# Antibody Fv against pyroglutamyl peptidase I

The target is peptidase C15 pyroglutamyl peptidase I from Cyanobacteriota.

Target sequence: MTAKILLTSFDTWLPHQKSNSSDDLLAKISQIESLPDSLTFLRKLPVDFQRAPNLAIAEINQLQPDTIICCGMAESRQKLTVESCACCDSDILKTAVNLEPLVADLGATEISHEAGKFVCEALYYAVLKHICDSQIAAKCIFVHVPILTPDNADKIVADFLLVMRRLTLAANK

Starting Fv, numbered sequentially along each chain: VH: QVQLVQSGAEVKKPGASVKVSCKAFGYTFTDHAIHWVRQAPGQGLEWVGWINPKNGKTNYAQKFQGRVTMTRDTSISTAYMELSRLRSDDTAVYYCARGYRYTPGLAIWGQGTMVTVSS VL: DIQMTQSPSSVSASVGDRVTIACRASESIEGALNWYQQRPGKAPQLLIYAAAFLESGVPSRFSGSGSGTDFTLTINSLQPEDFATYYCQQSWRDPYTFGGGTKLEIK

Here is the predicted structure of the unmutated complex.
Amino acid sequence: MTAKILLTSFDTWLPHQKSNSSDDLLAKISQIESLPDSLTFLRKLPVDFQRAPNLAIAEINQLQPDTIICCGMAESRQKLTVESCACCDSDILKTAVNLEPLVADLGATEISHEAGKFVCEALYYAVLKHICDSQIAAKCIFVHVPILTPDNADKIVADFLLVMRRLTLAANK
Amino acid sequence: QVQLVQSGAEVKKPGASVKVSCKAFGYTFTDHAIHWVRQAPGQGLEWVGWINPKNGKTNYAQKFQGRVTMTRDTSISTAYMELSRLRSDDTAVYYCARGYRYTPGLAIWGQGTMVTVSS
Amino acid sequence: DIQMTQSPSSVSASVGDRVTIACRASESIEGALNWYQQRPGKAPQLLIYAAAFLESGVPSRFSGSGSGTDFTLTINSLQPEDFATYYCQQSWRDPYTFGGGTKLEIK
């Protein structure tokens, strides 16, 4: 039985942006020859508080993934950061995933406890709430992706692949 | 119609406390945080804090820690802000406000409650 | 706390003019910047949320732009009802903080 994995990324939303690093990362991941056949990409979600959650939830309902990794750009961060929780208004939802073993010994990855209240956090909150309300057994994390440069890209990709593998192995038992 | 209706103006002496109410209409009160924002005469806007009506959790601006208490009564869909040990620079209009569930910004405001602190 | 600096503090303009108001955050808030209009004696009204999205019922002559630390509110073809005070506000992290305001007056 092969775990179904859903990866999402965001589009650009401002004229000066050439790309979004979350989608730059997924583009690099999509070109790896040895990926599992069960990997589904939902790329370039609109930066829109209603449309992004609606599109992601529709895909979750249709695909029925075991693992969901939502990715967004973090321009001011230097490392891949895995978000422990999402805040919407005054409500806080935490991922059910134990993040400490997920990021253990990764040099370019750390845990974040404050995503920043924008579309990325709204998407994360909406997916976590949907999983809970619909009693879906999927695991969900959100990963903020720093701007990719020639100096950091290989390390970020390697860490992301390890996070994905660790999360998938946990879903299998 | 979604609206927030606040209690009337208050005049207080220094050292007293004031409790302002904010009654919610037209929506499920427990679904949205209530924010409090004040504005001294001729001055800008200052965020005081929020209360989550579902569970009563609060978060206050550091300036008001120890002097402000936000509460709610879900049976009458009403939020309260109490400010103690009043001083003259607490003279302001106090607003309650809420946003939408998923989008930022405080879209719905009460009419404001003038609190005057004078000797 | 994230400090919000608005400029100018006041501006005089005529009906039909184009006005631009600037807001700067002390650290990156990505796009979590909201704009409010306040007429004398009234509560603030939300105009723009998340830097560039118009609140329902707000005329299209209002627009917002920017991300990171530098944001602008633009009013094209000023109308008599636009003479008010405008505030920016970050909603990126608690505590929410407001700019000092920009008073738009008739020239």
């Amino acid at each position: 039985m092969t775990a179904k994995i859903l990866l999402t990324s965001f589009d650009t939303w401002l004229p000066h942006q050439k790309s979004n690093s979350s989608d730059d990362l997924l583009a690099k991941i999509s070109q790896i020859e040895s990926l599992p056949d069960s990997l589904t990409f939902l790329r370039k979600l609109p930066v829109d508080f209603q449309r992004a959650p609606n599109l992601a939830i529709a895909e979750i309902n249709q695909l029925q993934p075991d693992t969901i990794i939502c990715c967004g750009m973090a321009e001011s961060r230097q490392k891949l950061t895995v978000e422990s929780c999402a805040c919407c208004d005054s409500d806080i939802l935490k991922t059910a995933v134990n993040l400490e073993p997920l990021v253990a010994d990764l040099g370019a990855t750390e845990i974040s406890h404050e995503a920043g209240k924008f579309v990325c956090e709204a998407l994360y909150y909406a997916v976590l709430k949907h999983i809970c309300d619909s009693q879906i057994a999927a695991k969900c994390i959100f990963v903020h992706v720093p701007i990719l440069t020639p100096d950091n890209a290989d390390k970020i990709v390697a860490d992301f692949l390890l996070v994905m593998r660790r999360l998938t192995l946990a879903a299998n038992k | 119609q979604v609206q927030l209706v606040q209690s009337g103006a208050e005049v207080k002496k220094p050292g007293a406390s004031v409790k302002v109410s904010c009654k919610a209409f037209g929506y499920t009160f427990t679904d949205h945080a209530i924010h409090w924002v004040r504005q001294a005469p001729g001055q800008g806007l200052e965020w005081v804090g929020w209360i989550n009506p579902k569970n009563g959790k609060t978060n206050y601006a550091q300036k008001f820690q120890g002097r402000v208490t936000m509460t709610r009564d879900t049976s009458i869909s009403t939020a309260y802000m109490e400010l103690s040990r009043l001083r003259s620079d607490d003279t302001a209009v106090y607003y309650c406000a809420r946003g939408y569930r998923y989008t930022p910004g405080l879209a719905i405001w009460g009419q404001g409650t003038m609190v005057t602190v004078s000797s | 706390d994230i400090q919000m600096t608005q400029s100018p503090s006041s501006v005089s303009a005529s009906v039909g003019d184009r006005v631009t108001i600037a807001c700067r955050a002390s650290e990156s808030i990505e796009g979590a910047l909201n704009w409010y209009q306040q007429r004398p004696g009234k509560a603030p009204q939300l105009l723009i949320y998340a830097a560039a999205f118009l609140e329902s019922g707000v005329p299209s002559r209002f627009s917002g732009s920017g991300s990171g630390t530098d944001f602008t509110l633009t009013i094209n073809s000023l109308q008599p009802e636009d003479f008010a005070t405008y505030y920016c506000q970050q909603s990126w992290r608690d505590p929410y903080t407001f700019g000092g305001g920009t008073k738009l007056e008739i020239k």

Every structure and outcome here is predicted, and none is measured.

## Heavy-chain CDR3 and CDR2

With heavy-chain threonine 103 changed to proline, the modelled complex seems about as tightly bound as before. Either side chain at this CDR3 position rests against target Phe49. Nearby contacts are traded: heavy-chain Tyr102, for example, gains target Phe49 and Ala122 but leaves Tyr125. The starting sequence remains the working design.

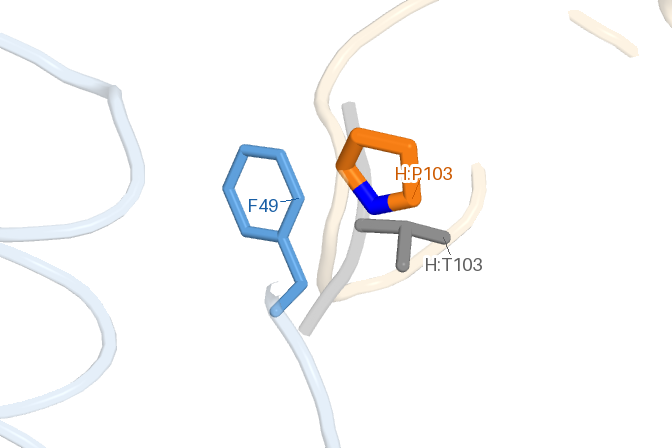
Heavy-chain threonine 103 to proline beside target Phe49, with the old side chain gray, the new one orange and the target blue. Each close-up shows one of several predicted models, with close polar atoms joined by dashes; the text follows the consensus of the predictions, so the two can differ.

Mutating heavy-chain tryptophan 50 to glutamine severely compromises predicted affinity. The CDR2 tryptophan lies against target Ser90, whereas the mutant cannot be placed reliably on the target. The broad indole may support this part of the interface in a way that a flexible amide cannot. Tryptophan stays.

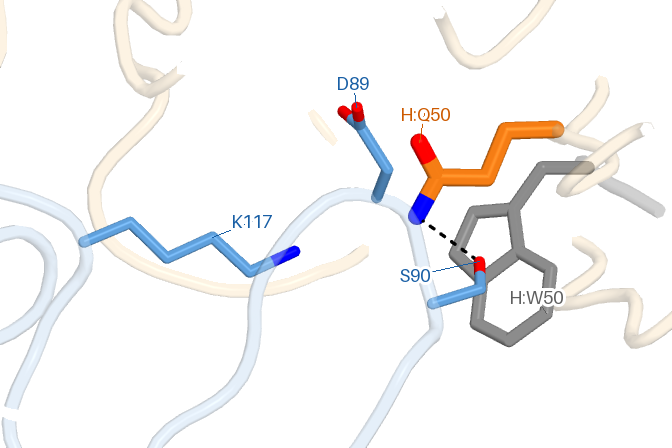
Heavy-chain tryptophan 50 to glutamine, with target Asp89, Ser90 and Lys117.

## The target's aromatic surfaces

All told, the light-chain glycine 31 to asparagine mutant is predicted to bind more strongly. Glycine in CDR1 only grazes target Phe118, while asparagine has a side chain to lay against the ring.

The pose also shifts. Heavy-chain Trp50 replaces heavy-chain Asn52 as the hydrogen-bond partner of target Ser90, and heavy-chain Arg101 gains a backbone hydrogen bond to target Gln50. The benefit could come from covering the ring, from the shift, or from both. This mutant becomes the working design.

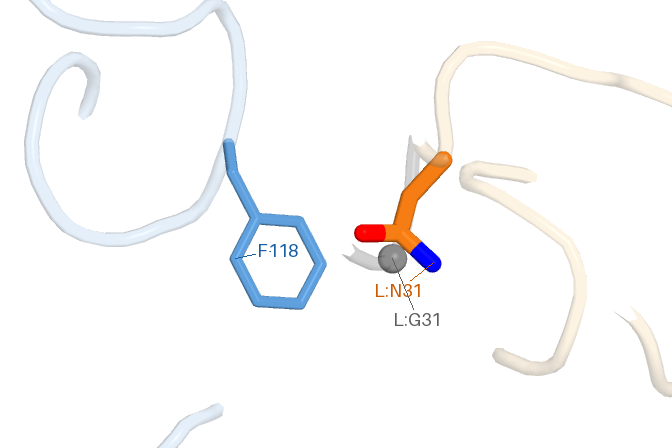
Light-chain glycine 31 to asparagine, with target Phe118.

As a variant of the working design, heavy-chain tyrosine 102 to glutamate is a far weaker predicted binder. The CDR3 tyrosine sits against target Pro53, Tyr125 and Ala126, while glutamate merely brushes target Phe49, Cys88 and Ala122. Hydrogen bonds to target Gln50 and Ser90 are also lost. A carboxylate is costly to strip of water and probably suits this largely nonpolar surface poorly. The mutation is dropped.

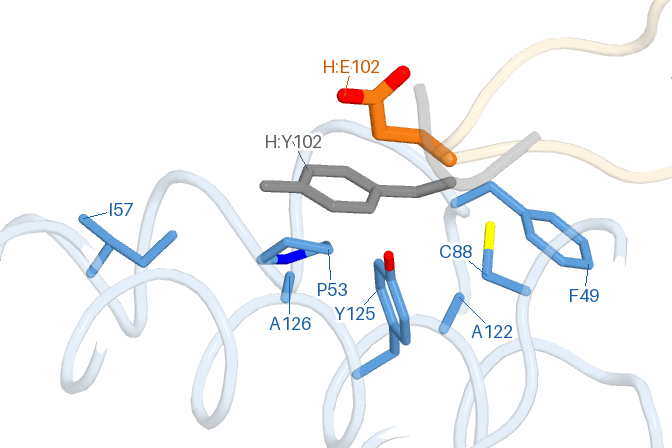
Heavy-chain tyrosine 102 to glutamate, with target residues including Phe49, Pro53, Ala122 and Tyr125.

Predicted binding after mutating light-chain tyrosine 49 to tryptophan is sharply reduced. This framework tyrosine touches target Phe49, and the mutant has no dependable bound structure. The larger ring may not fit, though there are no new contacts from which to judge. Tyrosine is retained.

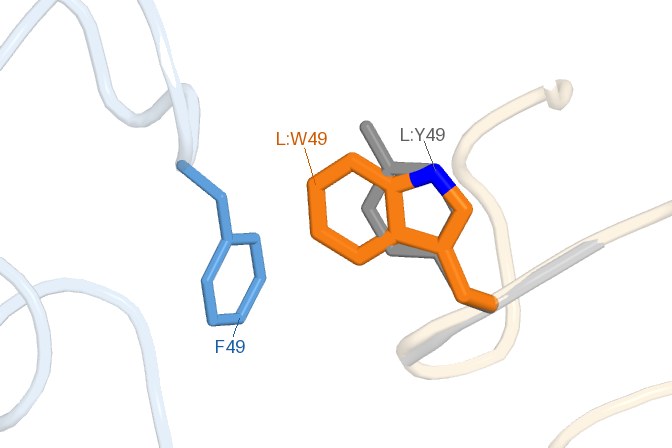
Light-chain tyrosine 49 to tryptophan, overlaid on the working design's pose beside target Phe49.

The binder with light-chain alanine 52 changed to methionine is expected to bind more avidly than the working design. Alanine in CDR2 makes no lasting contact, but methionine reaches target Trp13. Its long, sulfur-containing side chain pairs well with aromatic rings and plausibly extends the nonpolar interface. Elsewhere, heavy-chain His35 gains a hydrogen bond to target Asp89, and the bond to target Ser90 passes back to heavy-chain Asn52. The mutation is carried forward.

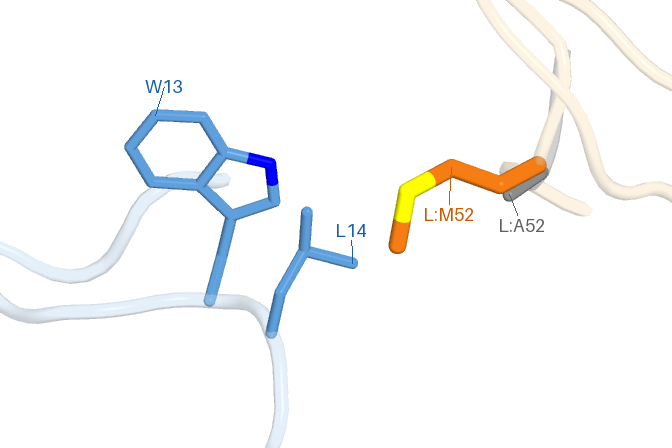
Light-chain alanine 52 to methionine, with target Trp13 and Leu14.

## Around target Phe49, Gln50 and Asp89

With heavy-chain arginine 101 changed to glutamine, the computed complex seems about as tightly bound. This CDR3 residue hydrogen-bonds to target Gln50 through its backbone, which may explain why glutamine serves equally well. A salt bridge from heavy-chain Lys54 to target Asp91 disappears at no evident cost. The working design keeps arginine.

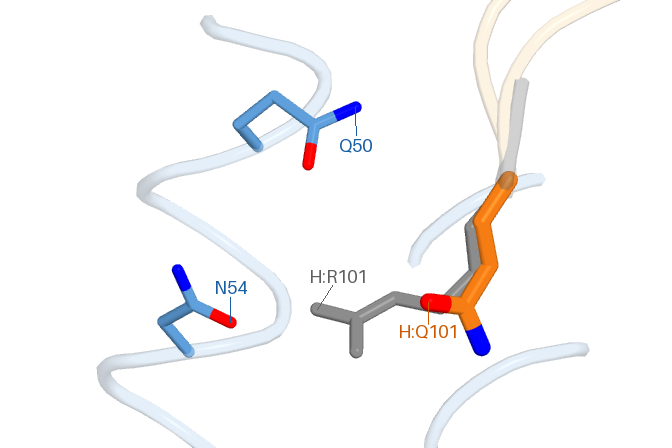
Heavy-chain arginine 101 to glutamine, with target Gln50 and Asn54.

The light-chain tyrosine 49 to tryptophan mutation, now made alongside light-chain Met52, again badly compromises predicted affinity. Tyrosine still meets target Phe49, and the mutant again yields no trustworthy pose. The same result in two backgrounds suggests that being aromatic is not enough here, and that ring shape or the hydroxyl matters. Tyrosine stays.

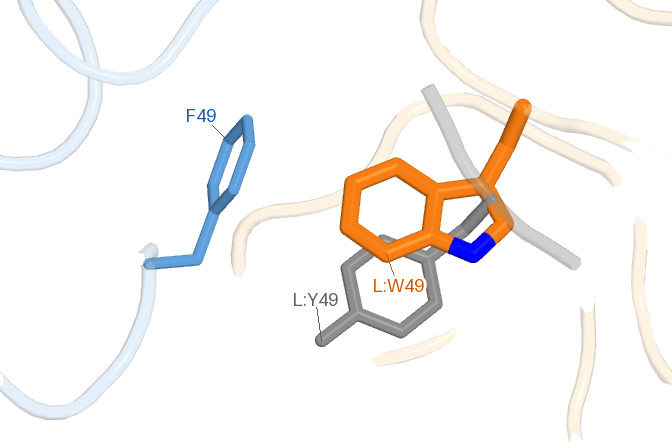
Light-chain tyrosine 49 to tryptophan, with target Phe49.

Overall, the heavy-chain alanine 33 to lysine mutant is predicted to bind more weakly. This CDR1 position keeps its backbone hydrogen bond to target Asp89, and lysine adds contact with target Ser90. Heavy-chain Asp31 and His32 also engage that loop, but heavy-chain His35, Trp50 and Asn52 lose contacts with it. The long, charged side chain may displace a better arrangement than the one it creates. Alanine is retained.

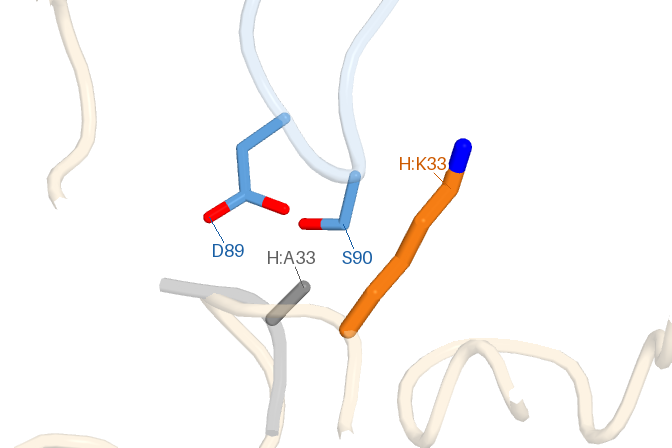
Heavy-chain alanine 33 to lysine, with target Asp89 and Ser90.

## Heavy-chain CDR3 against target Phe49 and Cys88

As a variant of the working design, heavy-chain tyrosine 102 to proline is a roughly equal predicted binder. Tyrosine's contacts with target Pro53, Tyr125 and Ala126 give way to proline against target Ala122, and hydrogen bonds to target Gln50 are lost. Heavy-chain Arg101 may compensate, since it gains contact with target Cys88, a salt bridge to Asp91 and a hydrogen bond to Tyr125.

Because the ring can be spared here, the earlier glutamate penalty more likely reflects charge than lost bulk alone. The working design is unchanged.

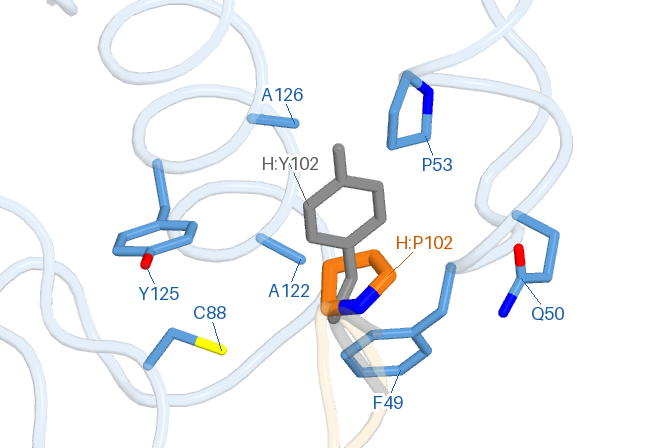
Heavy-chain tyrosine 102 to proline, with target residues including Pro53, Ala122, Tyr125 and Ala126.

Predicted binding after mutating heavy-chain threonine 103 to proline in the current working design is improved. Threonine here hydrogen-bonds to target Gln50, while proline settles against target Phe49. Heavy-chain Tyr100 now lies against target Cys88 and Asp89 and forms a backbone hydrogen bond to the latter, as heavy-chain Ala33 and Arg101 lose their backbone bonds to the target.

Proline's constrained backbone may favor this loop arrangement. The same mutation is neutral in the starting sequence, so its value appears to depend on the light-chain changes made since. It joins the working design.

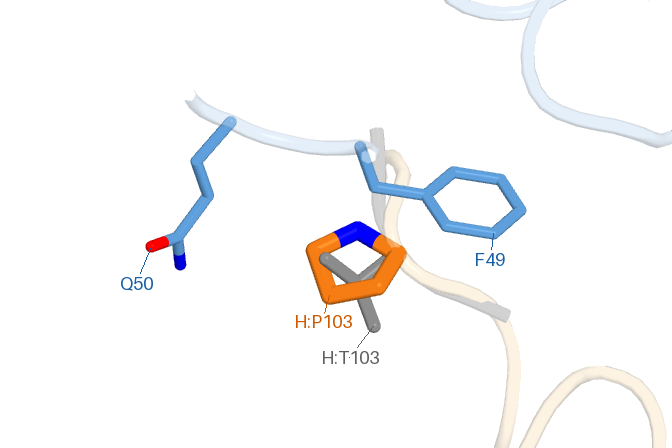
Heavy-chain threonine 103 to proline, with target Phe49 and Gln50.

With heavy-chain tyrosine 100 changed to asparagine, the modelled complex seems far more loosely bound. Asparagine keeps neither tyrosine's contact with target Cys88 and Asp89 nor its backbone hydrogen bond, and heavy-chain Tyr102 loses its contact with target Cys87. A small polar side chain probably cannot hold this part of CDR3 in place. The mutation is dropped.

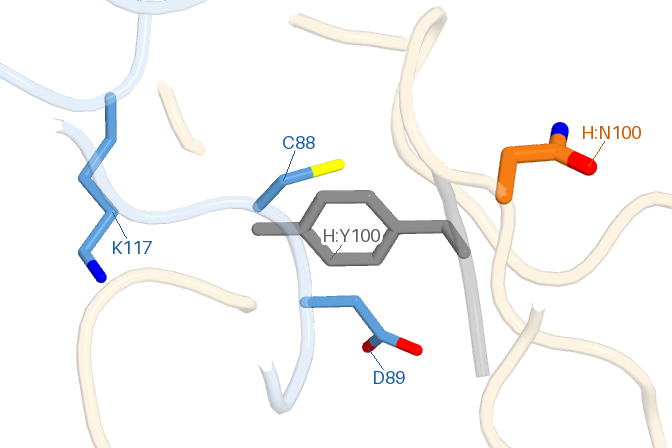
Heavy-chain tyrosine 100 to asparagine, with target Cys88, Asp89 and Lys117.

The heavy-chain tyrosine 100 to phenylalanine mutation spares predicted affinity. Phenylalanine preserves the contacts with target Cys88 and Asp89, including the backbone hydrogen bond. Read beside the asparagine mutant, this suggests that the ring matters and the hydroxyl is dispensable. With no clear gain, tyrosine stays.

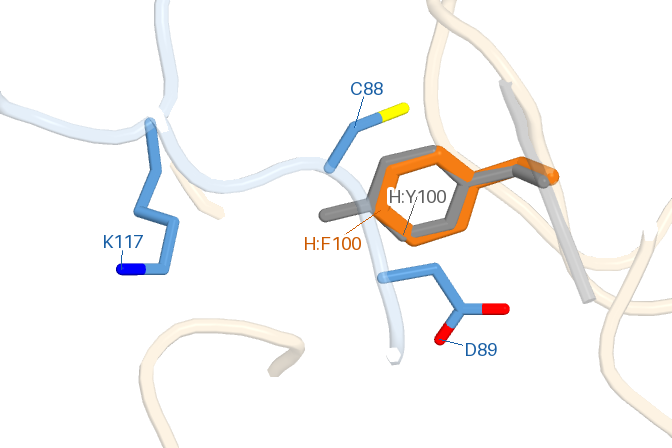
Heavy-chain tyrosine 100 to phenylalanine, with target Cys88, Asp89 and Lys117.

All told, the heavy-chain proline 103 to glutamine mutant is predicted to bind much as the working design does. Glutamine still touches target Phe49 and adds a hydrogen bond to target Gln50. The backbone bonds from heavy-chain Ala33 and Arg101 return, while heavy-chain Tyr100 lets go of target Cys88 and Asp89. The loop thus seems to have two comparable arrangements, so neither proline nor those Tyr100 contacts appear essential. Proline is retained.

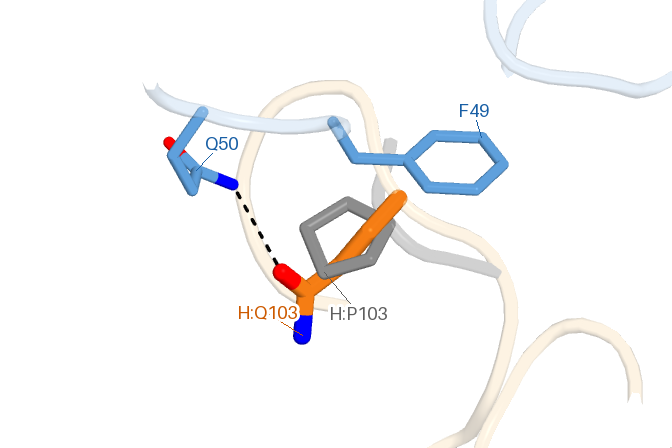
Heavy-chain proline 103 to glutamine, with target Phe49 and Gln50.

## The whole interface

The best design combines light-chain glycine 31 to asparagine, light-chain alanine 52 to methionine and heavy-chain threonine 103 to proline. It is predicted to bind far better than the start, and its interface is modelled with confidence.

Final sequence: VH: QVQLVQSGAEVKKPGASVKVSCKAFGYTFTDHAIHWVRQAPGQGLEWVGWINPKNGKTNYAQKFQGRVTMTRDTSISTAYMELSRLRSDDTAVYYCARGYRYPPGLAIWGQGTMVTVSS VL: DIQMTQSPSSVSASVGDRVTIACRASESIENALNWYQQRPGKAPQLLIYAAMFLESGVPSRFSGSGSGTDFTLTINSLQPEDFATYYCQQSWRDPYTFGGGTKLEIK

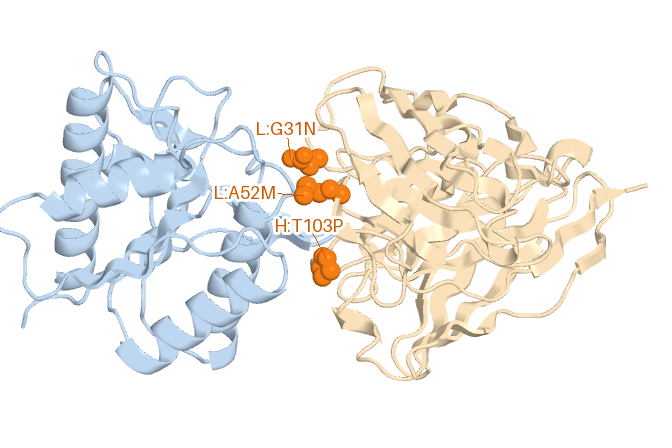
The final complex, with the target pale blue, the binder pale orange and the side chains that differ from the start as orange spheres.

The predictions favor a binder that covers the target's aromatic residues. Target Phe49 is surrounded by heavy-chain Tyr102, Pro103 and Pro104 and light-chain Tyr49, Ala50 and Phe53. Side chains with enough reach are favored at light-chain 31, where asparagine meets target Phe118, and at light-chain 52, where methionine meets target Trp13 and Leu14.

Along target Cys88 to Asp91, they favor rings backed by polar partners. The rings are tryptophan at heavy-chain 50 and tyrosine or phenylalanine at heavy-chain 100. Heavy-chain His35 and light-chain Tyr96 hydrogen-bond to target Asp89, while heavy-chain Lys54 and Arg101 pair with target Asp91.

In the backgrounds tried, the heavy chain tolerates glutamine at 101 or 103 and proline at 102. The predictions argue against glutamine at heavy-chain 50, asparagine at heavy-chain 100, glutamate at heavy-chain 102 and tryptophan at light-chain 49, and less strongly against lysine at heavy-chain 33.